# Redesigning a minibinder for a putative Oenococcus acetyltransferase

The target is a putative acetyltransferase from Oenococcus.

Target sequence: MLQIRFLNENDFDQYRQVRLAALLSDPNAFGSTYGEESHYPAQHFEDRLQNNNGRFIVGAFMGSDLICIAALRRLSNQKEQHKAELVSVYCLPEYRHQGIARKTIQFCIDRARQAEGLRQILLAVSAHNQQAISLYRSLGFTKYGTEPDSLFDGKRYFDEDLMILMLKKD

Starting binder: MTISIDSSDEELVDAAREVLERDGFDAADLKFVVEQHDAAVVGSDDIAAAFTFRFRDKGRLRILILNLRKDGSVTQPTPLKPN

In silico complex, binder last:
Amino acid sequence: MLQIRFLNENDFDQYRQVRLAALLSDPNAFGSTYGEESHYPAQHFEDRLQNNNGRFIVGAFMGSDLICIAALRRLSNQKEQHKAELVSVYCLPEYRHQGIARKTIQFCIDRARQAEGLRQILLAVSAHNQQAISLYRSLGFTKYGTEPDSLFDGKRYFDEDLMILMLKKD
Amino acid sequence: MTISIDSSDEELVDAAREVLERDGFDAADLKFVVEQHDAAVVGSDDIAAAFTFRFRDKGRLRILILNLRKDGSVTQPTPLKPN
């Protein structure tokens, strides 16, 4: 049975394994590398699971198995606290194309709409990843730009599309 | 156990079974989806490749990861525990 909820510190073992697998499978979806994170102690991942200060991680569970993650991170600079970034979206390959990523991201959006003073969600996605772009568009995101040669994946440079969802709190 | 960037899937699966048995699993009949990730994907000065092994043990989906280090040794970022 599918359940979508905030992750907490008791989820750190499954979160760590899924996170590390995600960095290997979809390195272009993350700002950090597997090499950086594979040596981090358990405490690093436990700290990442703190759901405060405008940061939370959401997981989709099939029974007790964590199969999909997404995170929302509110910007901390005083002039930017009306914005958050959707980051770290990943589903295990066996559970893709079943609408689970969409539901996980929608959970993040629903919680963002409840947050005081939050007006928009931003994301960046590889410009060649048409499936992810289509998913984000179906959730109401629109493209506002493309950053050329945004990331280097160790073999080539790739562009990222910059997308935004307005939460319309006014 | 010995693996390399040129190991076959069968050799990689044999290594995964060995590691899992050391971690306390009954791994003889486990089935694996194996993926290899080269140094560019890994993004590390000291890891030459990483291998992921997705499997089901007693109905639960599990993920084993093995690092092949540049000195030839094999490590896990986190040992797994059986159910």
């Amino acid at each position: 049975m599918l359940q979508i909820r905030f992750l907490n510190e008791n989820d750190f073992d499954q979160y760590r394994q899924v996170r590390l697998a995600a960095l290997l499978s979809d390195p272009n979806a993350f700002g950090s590398t597997y090499g950086e994170e594979s040596h981090y102690p358990a405490q690093h991942f436990e700290d990442r699971l703190q759901n405060n200060n405008g940061r939370f991680i959401v997981g989709a569970f099939m029974g007790s198995d964590l199969i999909c993650i997404a995170a929302l991170r509110r910007l901390s600079n005083q002039k930017e606290q009306h914005k958050a970034e959707l980051v770290s979206v990943y589903c295990l390959p066996e559970y893709r194309h079943q609408g689970i990523a969409r539901k996980t991201i929608q959970f993040c959006i629903d919680r963002a709409r409840q947050a005081e003073g939050l007006r928009q969600i931003l994301l960046a996605v590889s410009a060649h990843n048409q499936q992810a772009i289509s998913l984000y568009r179906s959730l109401g995101f629109t493209k506002y730009g493309t950053e050329p040669d945004s990331l280097f994946d160790g073999k080539r440079y790739f562009d990222e599309d910059l997308m935004i969802l307005m939460l319309k709190k006014d | 156990m010995t693996i390399s960037i040129d190991s076959s899937d069968e050799e990689l699966v044999d290594a995964a079974r060995e590691v899992l048995e050391r971690d306390g699993f009954d791994a003889a009949d486990l089935k694996f989806v194996v993926e290899q990730h080269d140094a560019a994907v890994v993004g590390s000065d000291d890891i030459a490749a990483a291998f992921t092994f997705r499997f089901r043990d007693k109905g639960r989906l599990r993920i084993l990861i093995l690092n092949l280090r540049k000195d030839g040794s094999v490590t896990q970022p986190t040992p797994l525990k059986p159910n």

All structures here are computed, so every binding effect is a prediction rather than a measurement.

## Round 1

Do threonine in place of the binder's Ser44 and alanine in place of its Arg54 strengthen predicted binding over the starting reference? No, it weakens greatly. Ser44 only grazes the target, but Arg54 rests against the target's Pro93 and forms a salt bridge with its Glu94. Neither replacement keeps a steady contact. The lost charge pair is a plausible cause, though neither mutation is tested alone.

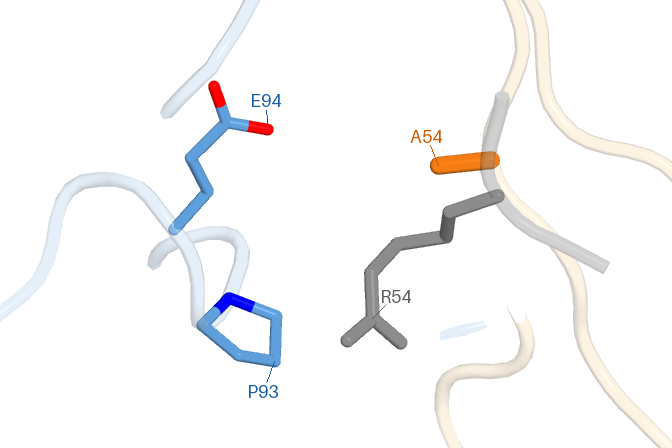
Alanine in place of Arg54 near the target's Pro93 and Glu94, with the old side chain gray, the new orange and target residues blue. The close-ups each come from a single predicted structure, whose polar contacts are dashed; some don't hold up in repeat predictions, and the text doesn't count them.

## Round 2

With leucine in place of Thr52, is predicted binding better, worse or the same? About the same, so the reference stays. Threonine brushes the target's Leu24, while leucine reaches its Ala21. The binder shifts, and its Gln36 takes over from His37 in hydrogen bonding to the target's Leu24 backbone, apparently an even trade.

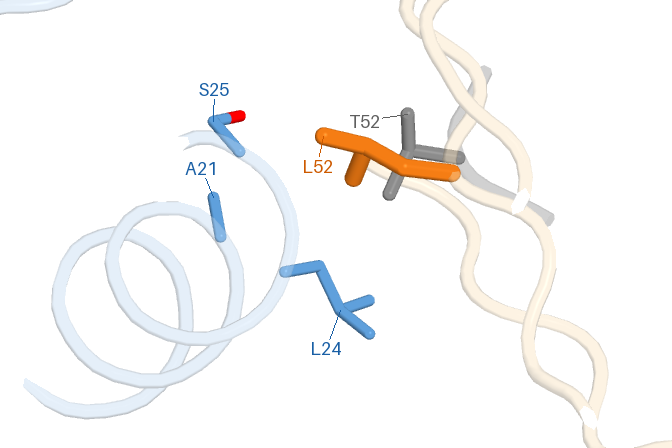
Leucine in place of Thr52, beside the target's Ala21, Leu24 and Ser25.

## Round 3

Does valine in place of Ala40 count as a predicted gain in binding? No, it is roughly neutral and is not kept. This loop residue's contacts move from the target's Gly154 and Lys155 to Asp153 and Gly154, suggesting that extra bulk is tolerated but unrewarded.

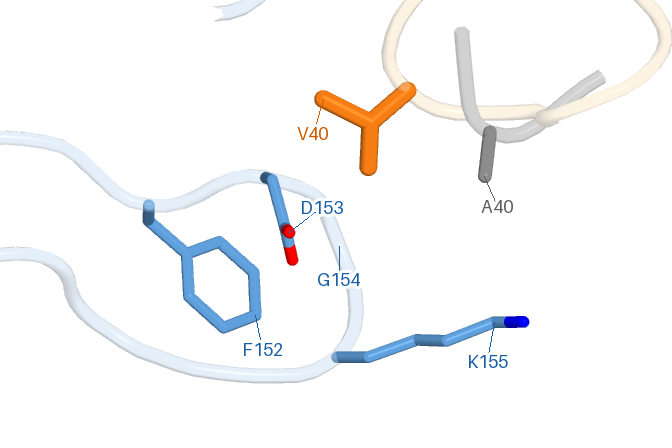
Valine in place of Ala40, near target residues Phe152 through Lys155.

## Round 4

With glutamate in place of Asp46 and glycine in place of Ala50, is the binder predicted to hold more or less avidly? Less avidly, so both are dropped. Either acid barely reaches the target. Ala50 sits against the target's Leu24 and Tyr34, whereas glycine only skims Leu24. Losing that methyl group may loosen both the packing and the binder's strand.

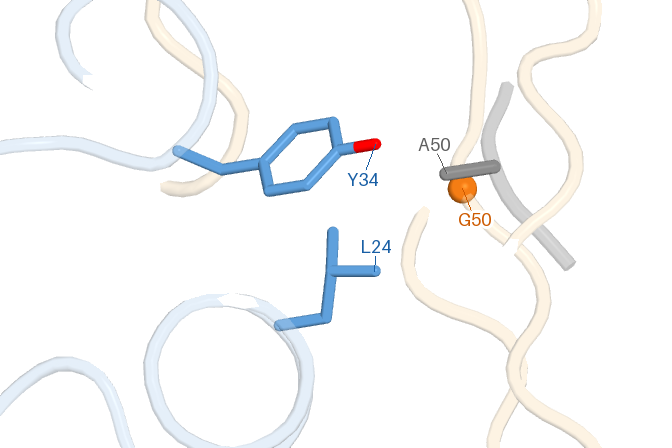
Glycine in place of Ala50, with the target's Leu24 and Tyr34.

## Round 5

Should we expect isoleucine in place of Thr52 to boost binding? No, expect a steep decline. Isoleucine gains packing against the target's Ala21 and Leu24, while the binder's His37 and Val41 lose their hold on Leu24. His37 also lets go in the harmless leucine variant, so the contacts do not fully explain the difference.

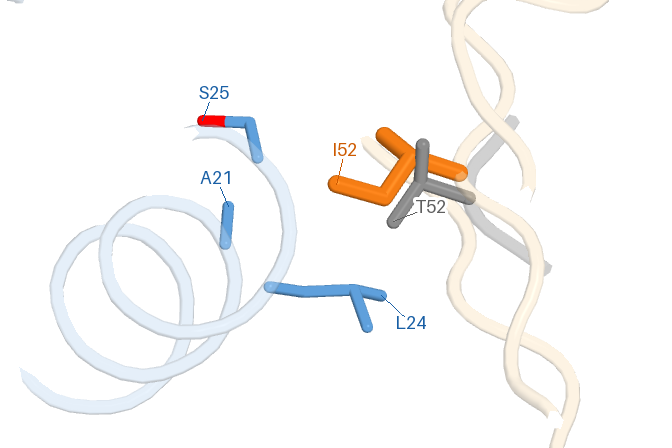
Isoleucine in place of Thr52, beside the target's Ala21, Leu24 and Ser25.

## Round 6

Does methionine in place of Leu61 bring stronger predicted binding? No, it roughly matches the reference, which stands. This strand position loses contact with the target's Leu92 but keeps its backbone hydrogen bond to Asp65, which may matter more.

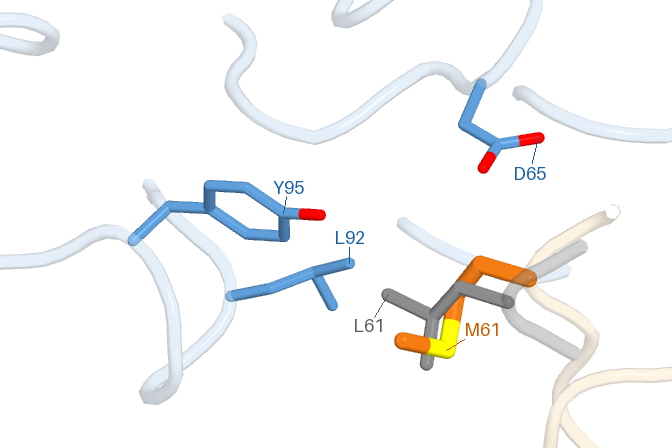
Methionine in place of Leu61, near the target's Asp65, Leu92 and Tyr95.

## Round 7

Is predicted binding better, worse or the same with phenylalanine in place of both Ala50 and Arg60? Much worse. Phe50 meets the same target residues as alanine, Leu24 and Tyr34, and may crowd them. Phe60 gives up arginine's hydrogen bond to the target's Ser64 and salt bridge with Asp65. The two effects cannot be separated.

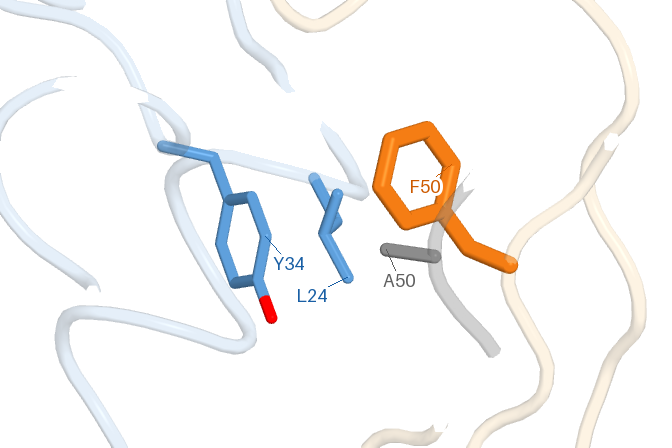
Phenylalanine in place of Ala50, against the target's Leu24 and Tyr34.

## Round 8

Do isoleucine in place of Val33 and aspartate in place of Asn67 amount to a predicted gain? Yes, and this pair becomes the reference. The longer Ile33 lies against the target's Glu94, which valine hardly reaches. Asp67 keeps asparagine's packing and hydrogen bond with the target's Tyr34, and its charge might strengthen that bond. Either mutation could be responsible.

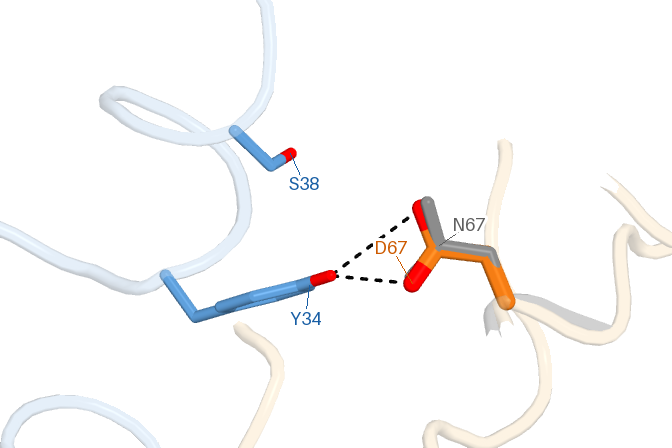
Aspartate in place of Asn67, near the target's Tyr34 and Ser38.

## Round 9

With serine in place of Arg56 and lysine in place of Arg60, is modelled binding more or less avid? Far less avid. In the reference, both arginines form salt bridges with the target's Asp65; Arg56 also hydrogen bonds to its Tyr95, and Arg60 to its Ser64. All these bonds vanish, a likely cause: serine is too short, and lysine, though positive, only grazes Asp65.

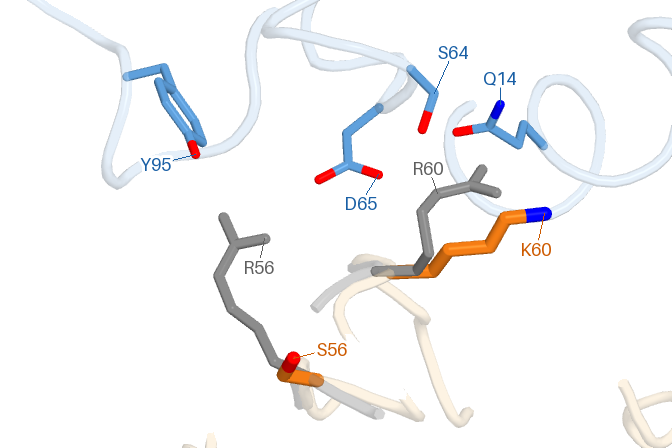
Serine in place of Arg56 and lysine in place of Arg60, with the target's Gln14, Ser64, Asp65 and Tyr95.

## Round 10

Should we expect a binding boost from alanine in place of Val41? Yes, a boost is predicted, and this becomes the reference. Valine presses on the target's Leu24 and Pro27, while alanine touches them only lightly. Contacts alone do not explain the gain; perhaps the smaller residue lets the binder's loop settle more comfortably.

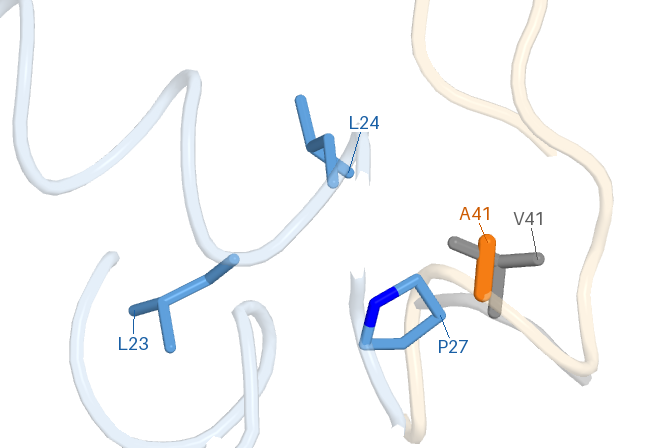
Alanine in place of Val41, near the target's Leu23, Leu24 and Pro27.

## Round 11

Do serine in place of Arg60 and asparagine in place of Asp67 strengthen predicted binding? No, it stays about level, and neither is kept. Serine loses the bonds to the target's Ser64 and Asp65, while asparagine still bonds to its Tyr34. Unless the mutations offset each other, Arg60 is dispensable, which points toward the binder's positions 50 and 56 in rounds 7 and 9.

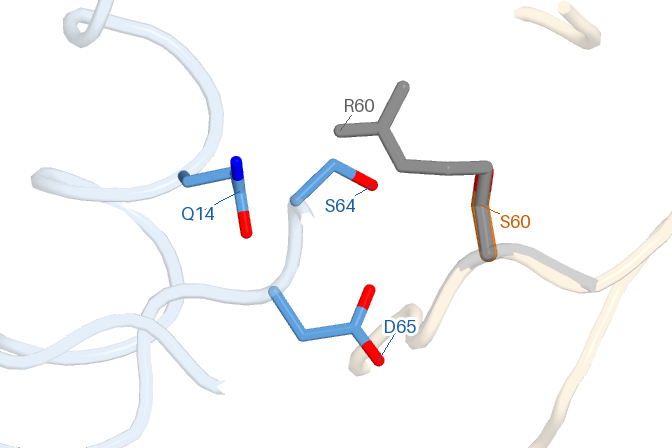
Serine in place of Arg60, near the target's Gln14, Ser64 and Asp65.

## Round 12

Is threonine in place of Val42 predicted to be better, worse or the same? Better, making it the new reference. Similar in shape but more polar, threonine keeps the packing on the target's Tyr34 and the backbone hydrogen bond with Gly35, and adds contact with Leu24. The binder's Ile47 also reaches Tyr34, so a snugger loop may explain the gain.

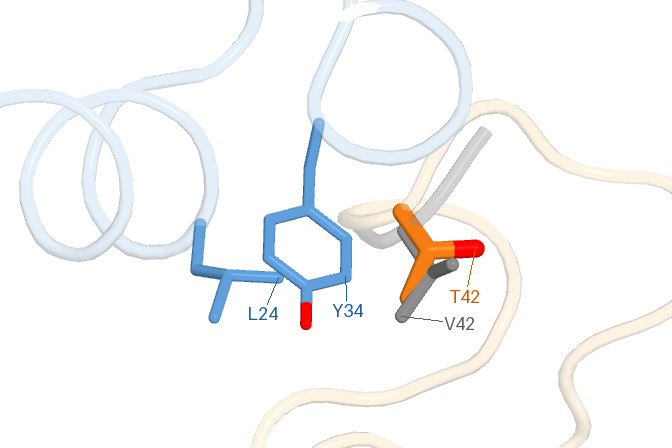
Threonine in place of Val42, with the target's Leu24 and Tyr34.

## Round 13

Is phenylalanine in place of Leu61 a predicted gain? No, it loses binding. The backbone bond to the target's Asp65 survives, and the ring adds contacts with Leu92 and Glu94. However, the binder's Ile63 loses its packing and backbone bond with the target's Gln17, suggesting that the rigid ring displaces the strand.

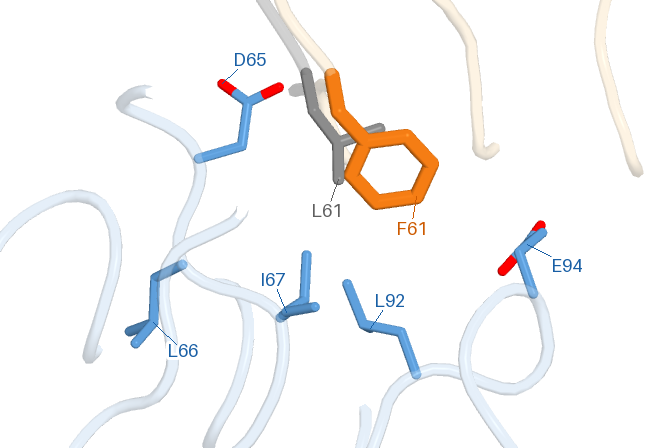
Phenylalanine in place of Leu61, among the target's Asp65, Leu66, Ile67, Leu92 and Glu94.

## Round 14

Do tyrosine in place of Thr42 and valine in place of Ile63 make predicted binding more or less avid? Much less avid. Tyr42 retains threonine's contacts, though its bulk may strain the loop. The shorter Val63 loses isoleucine's packing on the target's Gln17 and Val18 and the backbone bond to Gln17. Either could be to blame.

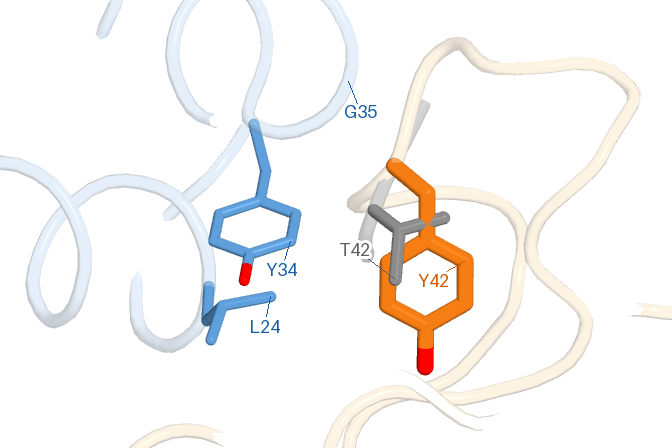
Tyrosine in place of Thr42, beside the target's Leu24, Tyr34 and Gly35.

## Round 15

Should we expect arginine in place of Gln36 to boost binding? No, expect little change, so the reference stays. Neither residue steadily touches the target from this strand position, so the added charge seems to have no partner.

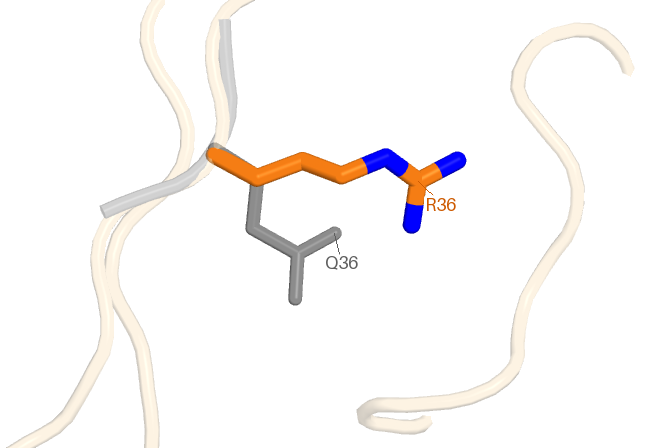
Arginine in place of Gln36, with no target residue close enough to draw.

## What does this target want from a binder?

The best design comes from round 12 and carries Ile33, Ala41, Thr42 and Asp67. Its interface is modelled confidently, and it is predicted to bind far better than the starting binder.

Final binder: MTISIDSSDEELVDAAREVLERDGFDAADLKFIVEQHDAAATGSDDIAAAFTFRFRDKGRLRILILDLRKDGSVTQPTPLKPN

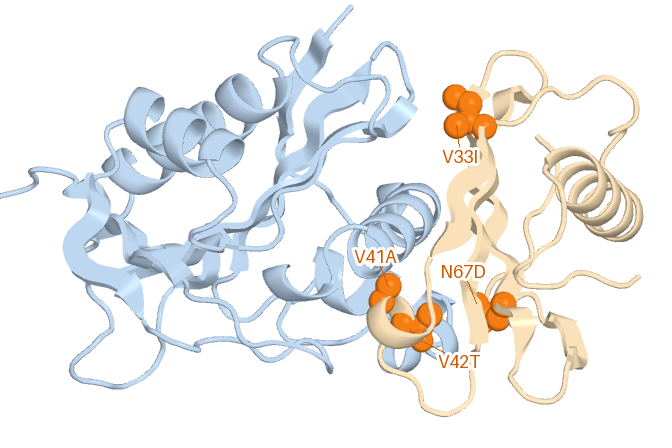
The final complex, with the target pale blue, the binder pale orange and the changed side chains as orange spheres.

Around the target's Leu24 and Tyr34, the predictions favor compact binder residues: alanine at 41 and 50, and threonine at 42. Hydrogen bonds from the binder's His37 and from aspartate or asparagine at 67 frame this patch, with Ile65 adding nonpolar packing.

Facing the target's acidic Glu94 and Asp65, they favor keeping the binder's Arg54 and Arg56, while Arg60 looks more replaceable. Leucine or methionine at 61 and isoleucine at 33 and 63 suit the modelled interface.

They disfavor isoleucine at binder position 52 and phenylalanine at 61. On the weaker evidence of paired mutations, they also disfavor glycine or phenylalanine at 50, tyrosine at 42 and valine at 63. Extra contacts alone do not ensure better predicted binding, especially when they come at the cost of existing ones.